Client: Which surface does my 73-residue minibinder cover on the SCP2 domain-containing protein from Pullulanibacillus?

Target: MLIEASKEFVDVLAKKTVFEPLYKKRNIVVALKCENEETWIAFHEGQCSILTEKPDTVDVQVAGKATSLRALMDGSERLMLLEAEGRLELNGHLQDLLALESLFLLTGKHSTLFKH

Starting binder: QKPLSKKTQKRYYNLYRSFREMAFKAVKEKDVKGLKKTEKIKNDMVKQIDDEYVVAEFFKLMDANKKILKELL

A model of the two together, with the target as the first chain:
Amino acid sequence: MLIEASKEFVDVLAKKTVFEPLYKKRNIVVALKCENEETWIAFHEGQCSILTEKPDTVDVQVAGKATSLRALMDGSERLMLLEAEGRLELNGHLQDLLALESLFLLTGKHSTLFKH
Amino acid sequence: QKPLSKKTQKRYYNLYRSFREMAFKAVKEKDVKGLKKTEKIKNDMVKQIDDEYVVAEFFKLMDANKKILKELL
């Protein structure tokens, strides 16, 4: 679940350069973790990729149940509100968390932001 | 940058969220006047956030969001 959602997210960013202003100058590693799965998304020098091995350091951590991570990554629920509801545990600088919140809202296929 | 308490993060998030909701609504509805009103929110934010680093980072985020929204619509 997490690895497939992460690949989809990275692919959207690679294909649609319009989202670059939110991440192009951020050099951070994001960890997404649920019950028995953890994935790492790296933003580095304007590129976004999935790491194949656990990194030494992580700048942002997002942990919760798989259903909560799915709601986040498909754009149906906001990162900071999921934490406020106790559905996610977050660690990281606020500006990085807010950039990530916008990226999931803008790229998620169930986001109500961009209905036709 | 020093870590913010969760209480402070929530307070700053609520201020930032007011901007983003207004900006997204204005772009979605093609309301140029509503989008310009988001600059007033920047001024109010400076008065309520006494951490200059956080204010600068929020301004960068606000500008990035507006740039993306204008290109998508």

Consultant: A largely hydrophobic, helical face. The binder's helix 1 lies against target Met80, Leu81, Leu98 and Glu101, near Arg78, while helix 3 runs across target Leu94, Gln95, Leu22 and Val18. Target Leu113 and Phe114 border the site on a loop. The structures and binding effects are all computed, not measured, and may be mistaken.

Client: Would Phe24→Tyr with Leu72→Lys likely compromise the binder's hold?

Consultant: Yes, the predicted hold weakens. Position 24 in helix 1 still touches target Leu113, and 72 in helix 3 still touches target Phe114, but binder Arg20 loses its salt bridge to target Glu101. Both substitutions bring polar groups to greasy partners, though their effects can't be separated here.

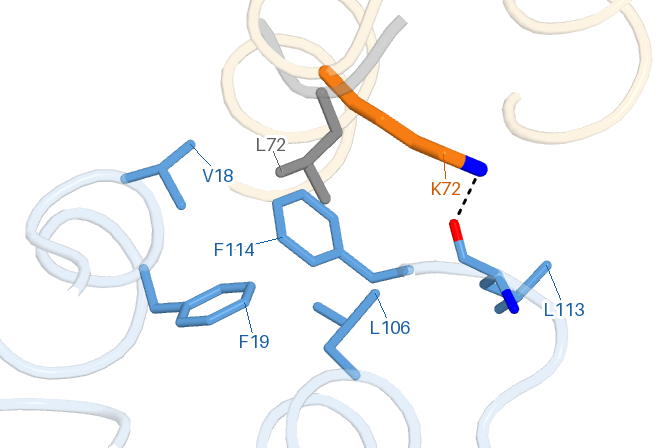
Leu72→Lys near target Leu113 and Phe114, with the old side chain gray, the new one orange and target residues blue. Only one of the repeated predictions is pictured each time, with dashes for its possible hydrogen bonds; the text goes by what most predictions agree on, which may be fewer bonds.

Client: Estimate whether Arg17→Phe with Ile68→Phe improves, impairs or maintains binding.

Consultant: It likely impairs it severely, with no dependable placement of the binder. Arg17 in helix 1 starts against target Leu81, and Ile68 in helix 3 nestles among target Val18, Phe19, Pro21, Leu22 and Leu106. A rigid ring may be too bulky at either site.

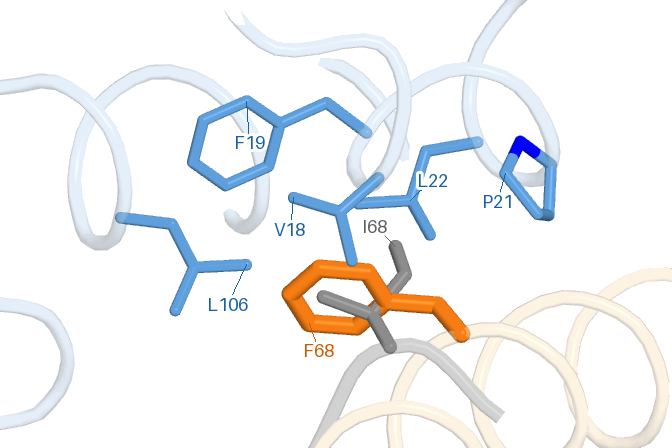
Ile68→Phe with target Val18, Phe19, Pro21, Leu22 and Leu106.

Client: How does Lys6→Gln with Gln9→Leu look for binding?

Consultant: Very poor in the prediction, which offers no reliable complex. Early in helix 1, Lys6 forms a salt bridge with target Glu83 and a hydrogen bond to the target's Leu90 backbone, while Gln9 only grazes target Gly92 and Leu94. Glutamine lacks the charge for that bridge, but either substitution could be responsible.

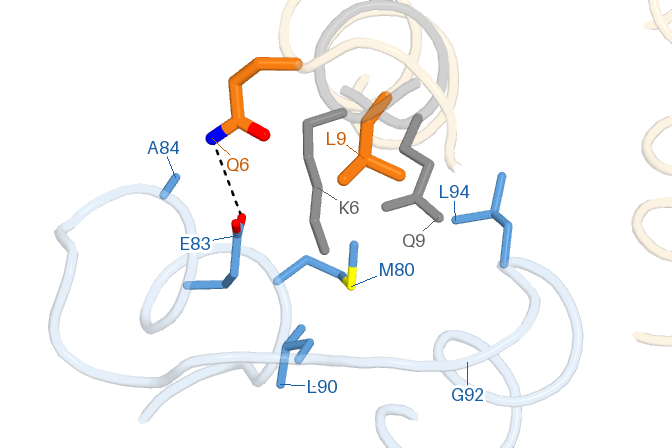
Lys6→Gln and Gln9→Leu with target Glu83, Leu90, Gly92 and Leu94.

Client: Would Arg20→Ser with Lys67→Asn likely loosen the hold?

Consultant: Unlikely; it would probably tighten, and this variant becomes the current lead. Arg20 in helix 1 pairs with target Glu101 but sits close to the equally positive target Arg78. Serine gives up the salt bridge and hydrogen-bonds to Arg78, which binder Arg17 now also leans against. In helix 3, Asn67 lets go of target Pro21. Relief of repulsion is a plausible explanation, though neither substitution appears alone.

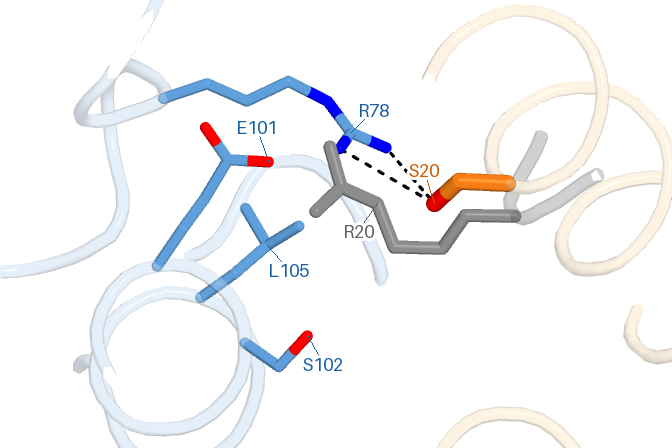
Arg20→Ser with target Arg78 and Glu101.

Client: On that lead, what is your estimate for Phe24→Lys?

Consultant: It likely impairs binding. Phe24 now rests against target Leu106 and Leu113, and lysine keeps only Leu113. Binder Leu69 also parts from target Phe114. A slim, charged chain probably covers these leucines less well than a ring.

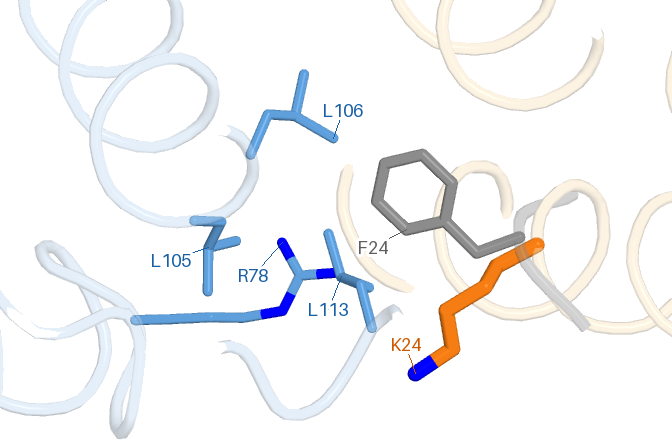
Phe24→Lys with target Leu106 and Leu113.

Client: How does Phe24→Tyr look by itself?

Consultant: Poor; predicted binding deteriorates. Tyrosine stays against target Leu113 and hydrogen-bonds to its backbone, but loses target Leu106, and binder Lys28 loses its own bond to that backbone. The hydroxyl seems to offer too little in exchange for the hydrophobic fit.

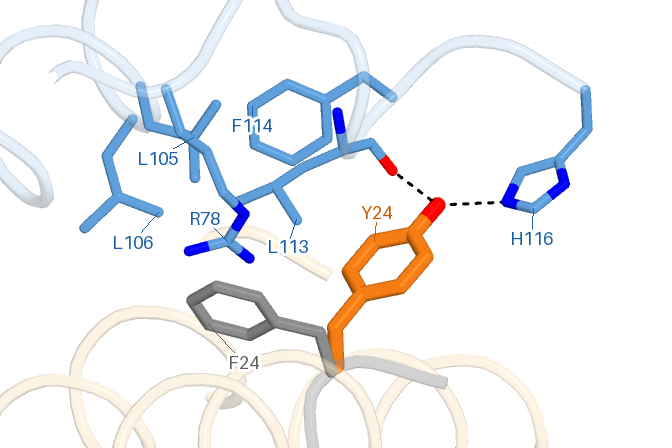
Phe24→Tyr with target Leu106, Leu113 and Phe114.

Client: Would Tyr16→Leu likely compromise the hold?

Consultant: Yes, it probably would. Tyr16 in helix 1 lies against target Leu98, whereas leucine only skims Leu94 and Leu98. Binder Phe58 loses both of those leucines too. Being hydrophobic is apparently insufficient without the ring's reach.

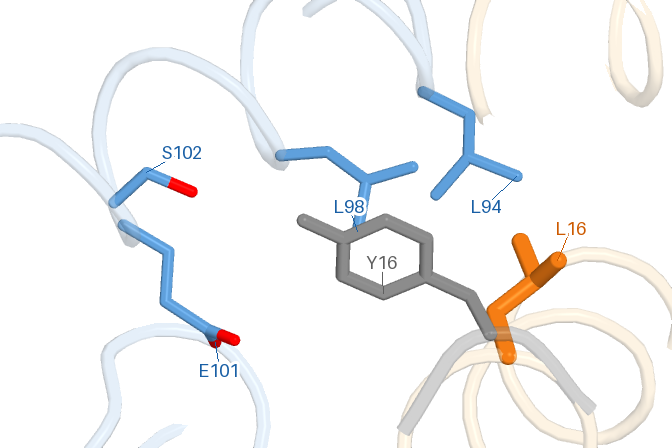
Tyr16→Leu with target Leu94 and Leu98.

Client: Estimate the effect of Phe24→Lys with Ala64→Val.

Consultant: It likely impairs binding greatly. Lys24 again loses target Leu106, and here its charge approaches target Arg78. In helix 3, Val64 adds target Pro21 to alanine's contact with Leu22. The drop exceeds that of Lys24 alone, so valine may add a cost in this combination despite touching more.

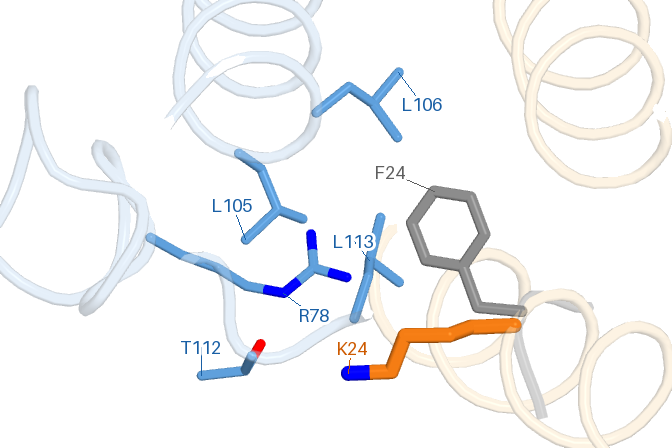
Phe24→Lys with target Arg78, Leu106 and Leu113.

Client: How does Lys6→Pro look for binding?

Consultant: Unremarkable, with predicted binding about unchanged, so the current lead stays. Proline abandons lysine's links to target Glu83 and the Leu90 backbone, which suggests they are dispensable. Exposed salt bridges often contribute little, and proline is usually tolerated near the start of a helix.

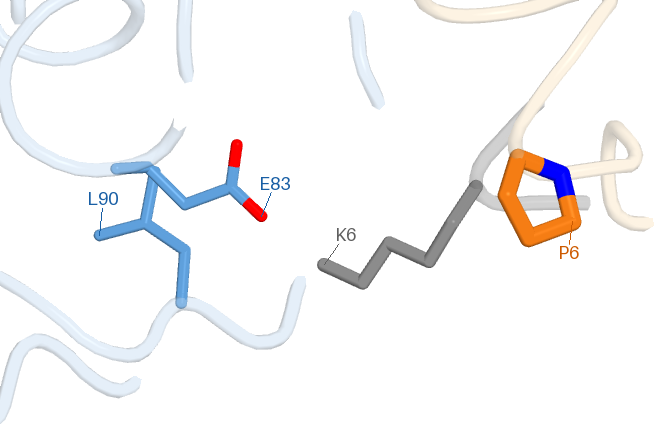
Lys6→Pro with target Glu83 and Leu90.

Client: Would Arg17→Ala likely weaken the hold?

Consultant: Yes, a weaker hold is expected. Arg17 lies along target Arg78 and Leu81, and alanine keeps no lasting contact with either. Arginine's long side chain probably supplies useful packing, even beside another positive residue.

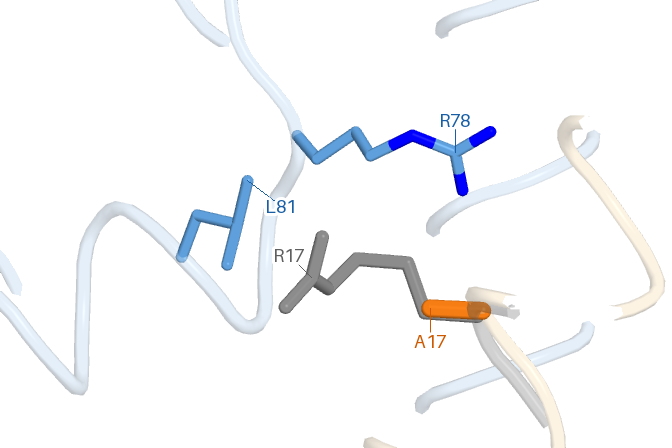
Arg17→Ala with target Arg78 and Leu81.

Client: Does Leu69→Arg improve, impair or maintain binding?

Consultant: It likely impairs it sharply. Leu69 in helix 3 touches target Leu106 and Phe114. Arginine moves over to target Leu113 and brings its charge near target Arg78, while binder Ser20 loses its hydrogen bond there. Lost hydrophobic contact and new repulsion could both contribute.

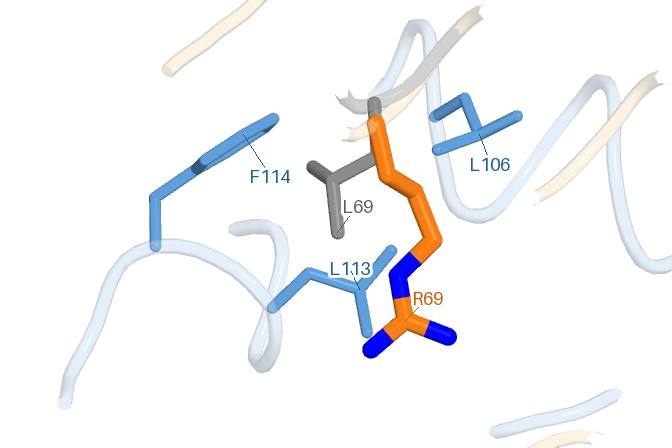
Leu69→Arg with target Leu106, Leu113 and Phe114.

Client: How does Glu21→Asn with Phe24→Lys look?

Consultant: Very poor; modelled binding falls steeply. In helix 1, Asn21 hydrogen-bonds to target Arg78, which glutamate only brushes in the current lead, but Lys24 again surrenders target Leu106. The new bond brings no rescue, and the contacts don't clearly explain why this pair fares worse than Lys24 alone.

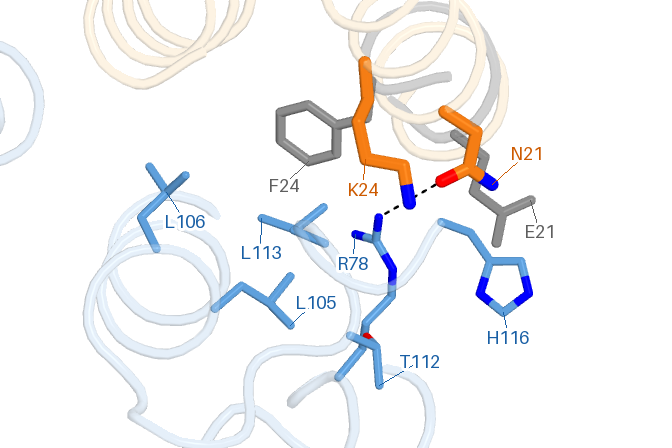
Glu21→Asn and Phe24→Lys with target Arg78, Leu106 and Leu113.

Client: Would Ile68→Leu likely compromise the hold?

Consultant: Unlikely; the hold would probably tighten, making this the current lead, with Ser20 and Asn67 retained. Leucine leaves isoleucine's partners, target Val18, Phe19, Leu22 and Leu106, for Phe114, and the binder shifts. Binder Tyr16 gains a hydrogen bond to the target's Leu98 backbone, Val54 reaches target Leu94, and Lys60 meets target Pro21, while Lys6 loses its links. The benefit may come from this reseating, prompted by a differently branched side chain.

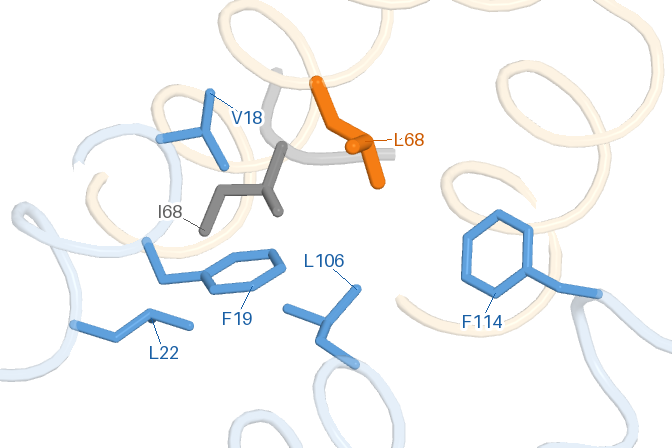
Ile68→Leu with target Val18, Phe19, Leu22, Leu106 and Phe114.

Client: From there, estimate the effect of Gln9→Ile with Tyr16→Leu.

Consultant: It likely impairs binding drastically, and no trustworthy arrangement emerges. In the current lead, Gln9 touches target Leu94, while Tyr16 covers target Leu98 and hydrogen-bonds to its backbone and to Ser102. Leucine can make neither bond with its side chain and was unfavorable earlier, but Ile9 may share the blame.

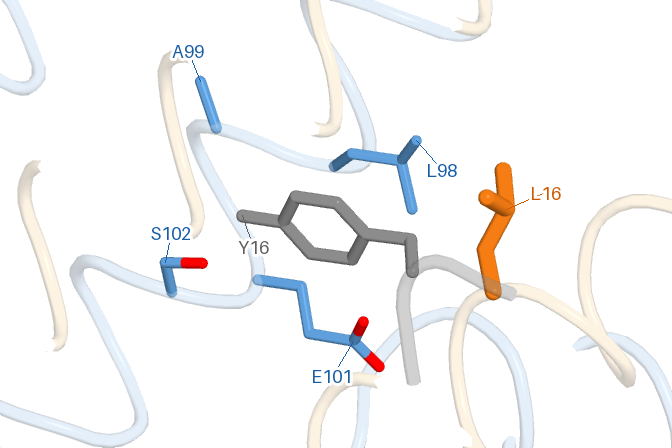
Tyr16→Leu with target Leu98 and Ser102.

Client: How does Tyr13→Phe look for binding?

Consultant: Neutral, with about the same predicted binding, so Tyr13 stays. This helix 1 ring keeps target Met80 and Leu81 but loses Leu98 and Glu101, including the hydrogen bond to the latter. The ring appears to matter more than its hydroxyl.

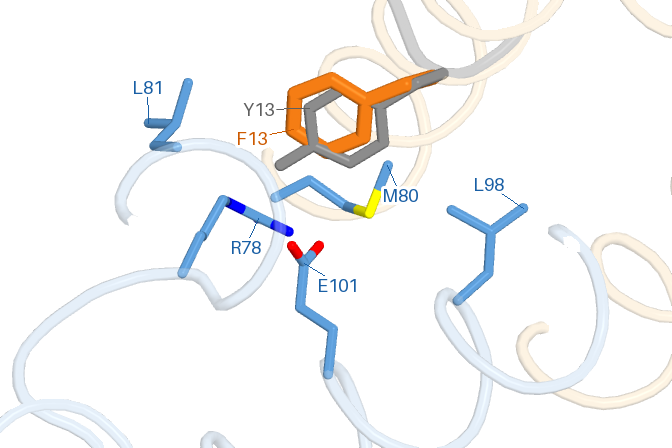
Tyr13→Phe with target Met80, Leu81, Leu98 and Glu101.

Client: Would Tyr16→Lys with Leu61→Asn likely undermine the hold?

Consultant: Yes, probably severely; the binder's position becomes uncertain. The pair removes the tyrosine at target Leu98 and Ser102, along with the helix 3 leucine that now meets target Leu22. Polar replacements plausibly suit neither hydrophobic spot, though their shares are unknown.

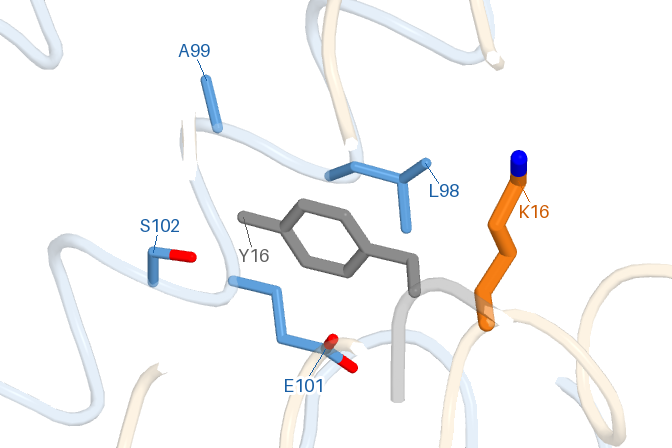
Tyr16→Lys with target Leu98, Glu101 and Ser102.

Client: Estimate whether Gln9→Met improves, impairs or maintains binding.

Consultant: It likely maintains it, and the current lead stands. Methionine touches target Leu94 just as glutamine does. Both are long and flexible, so the amide seems unnecessary for this contact.

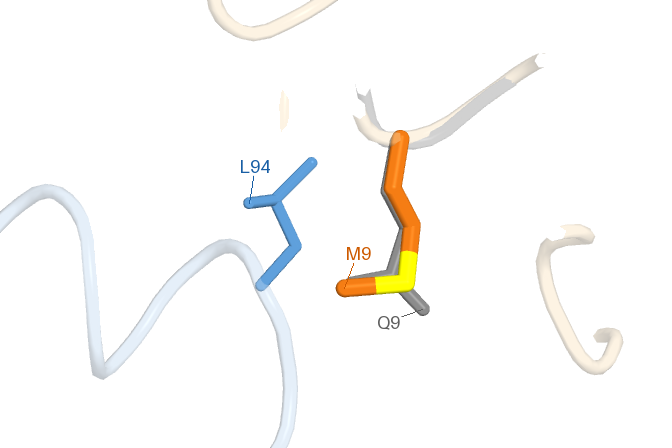
Gln9→Met with target Leu94.

Client: How does Lys60→Tyr look?

Consultant: Very poor; computed binding deteriorates markedly. Lys60 in helix 3 rests on target Pro21, near the positive Arg26. Tyrosine removes that charge, bonds to the Pro21 backbone and touches target Lys25. However, binder Tyr16 loses its backbone bond to target Leu98, and binder Tyr53 and Val54 leave target Gln95 and Leu94. Despite new contacts elsewhere, the ring may pull the binder from its better seat.

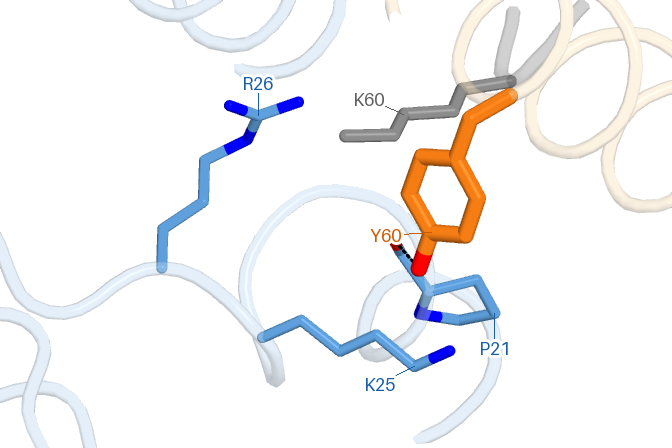
Lys60→Tyr with target Pro21, Lys25 and Arg26, the old binder overlaid on the new pose.

Client: Would Glu21→Met likely compromise the hold?

Consultant: Unlikely; it probably stays the same, and Glu21 is kept. Both side chains only graze target Arg78, so the negative charge seems to contribute little in this pose.

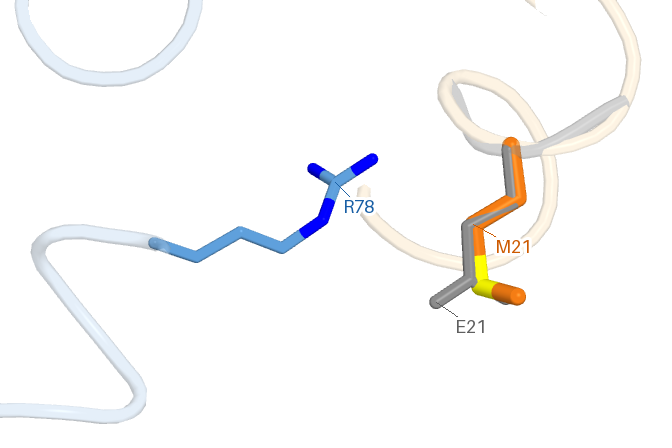
Glu21→Met with target Arg78.

Client: Which design comes out best overall?

Consultant: The one carrying Arg20→Ser, Lys67→Asn and Ile68→Leu. It is predicted to bind far better than the start, with a confidently modelled interface.

Its sequence: QKPLSKKTQKRYYNLYRSFSEMAFKAVKEKDVKGLKKTEKIKNDMVKQIDDEYVVAEFFKLMDANKNLLKELL

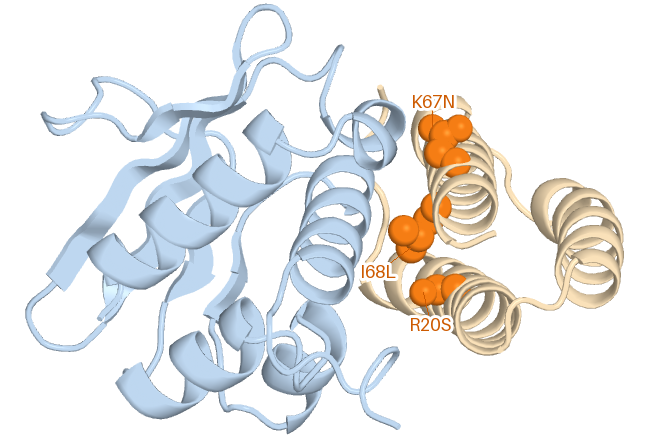
The final complex, target pale blue and binder pale orange, with side chains that differ from the start as orange spheres.

Client: What does this target want from a binder?

Consultant: The predictions favor rings along helix 1: tyrosine or phenylalanine at 13 against target Met80 and Leu81, tyrosine at 16 for target Leu98 and Ser102, and phenylalanine at 24 against target Leu105, Leu106 and Leu113. Near target Arg78, they favor a long side chain at 17 and a small polar one at 20, though serine's benefit is seen only alongside Asn67.

On helix 3, they favor leucine at 68 against target Phe114 and keeping Lys60 and Leu69, and probably Leu61 and Ala64 at target Leu22. Position 6 tolerates proline, and 9 and 21 tolerate methionine.

They disfavor charged or hydroxyl-bearing replacements at 24, arginine at 69, shortening 16 or 17, and tyrosine at 60. An extra hydrogen bond is no guarantee of better predicted binding when the surrounding hydrophobic fit suffers.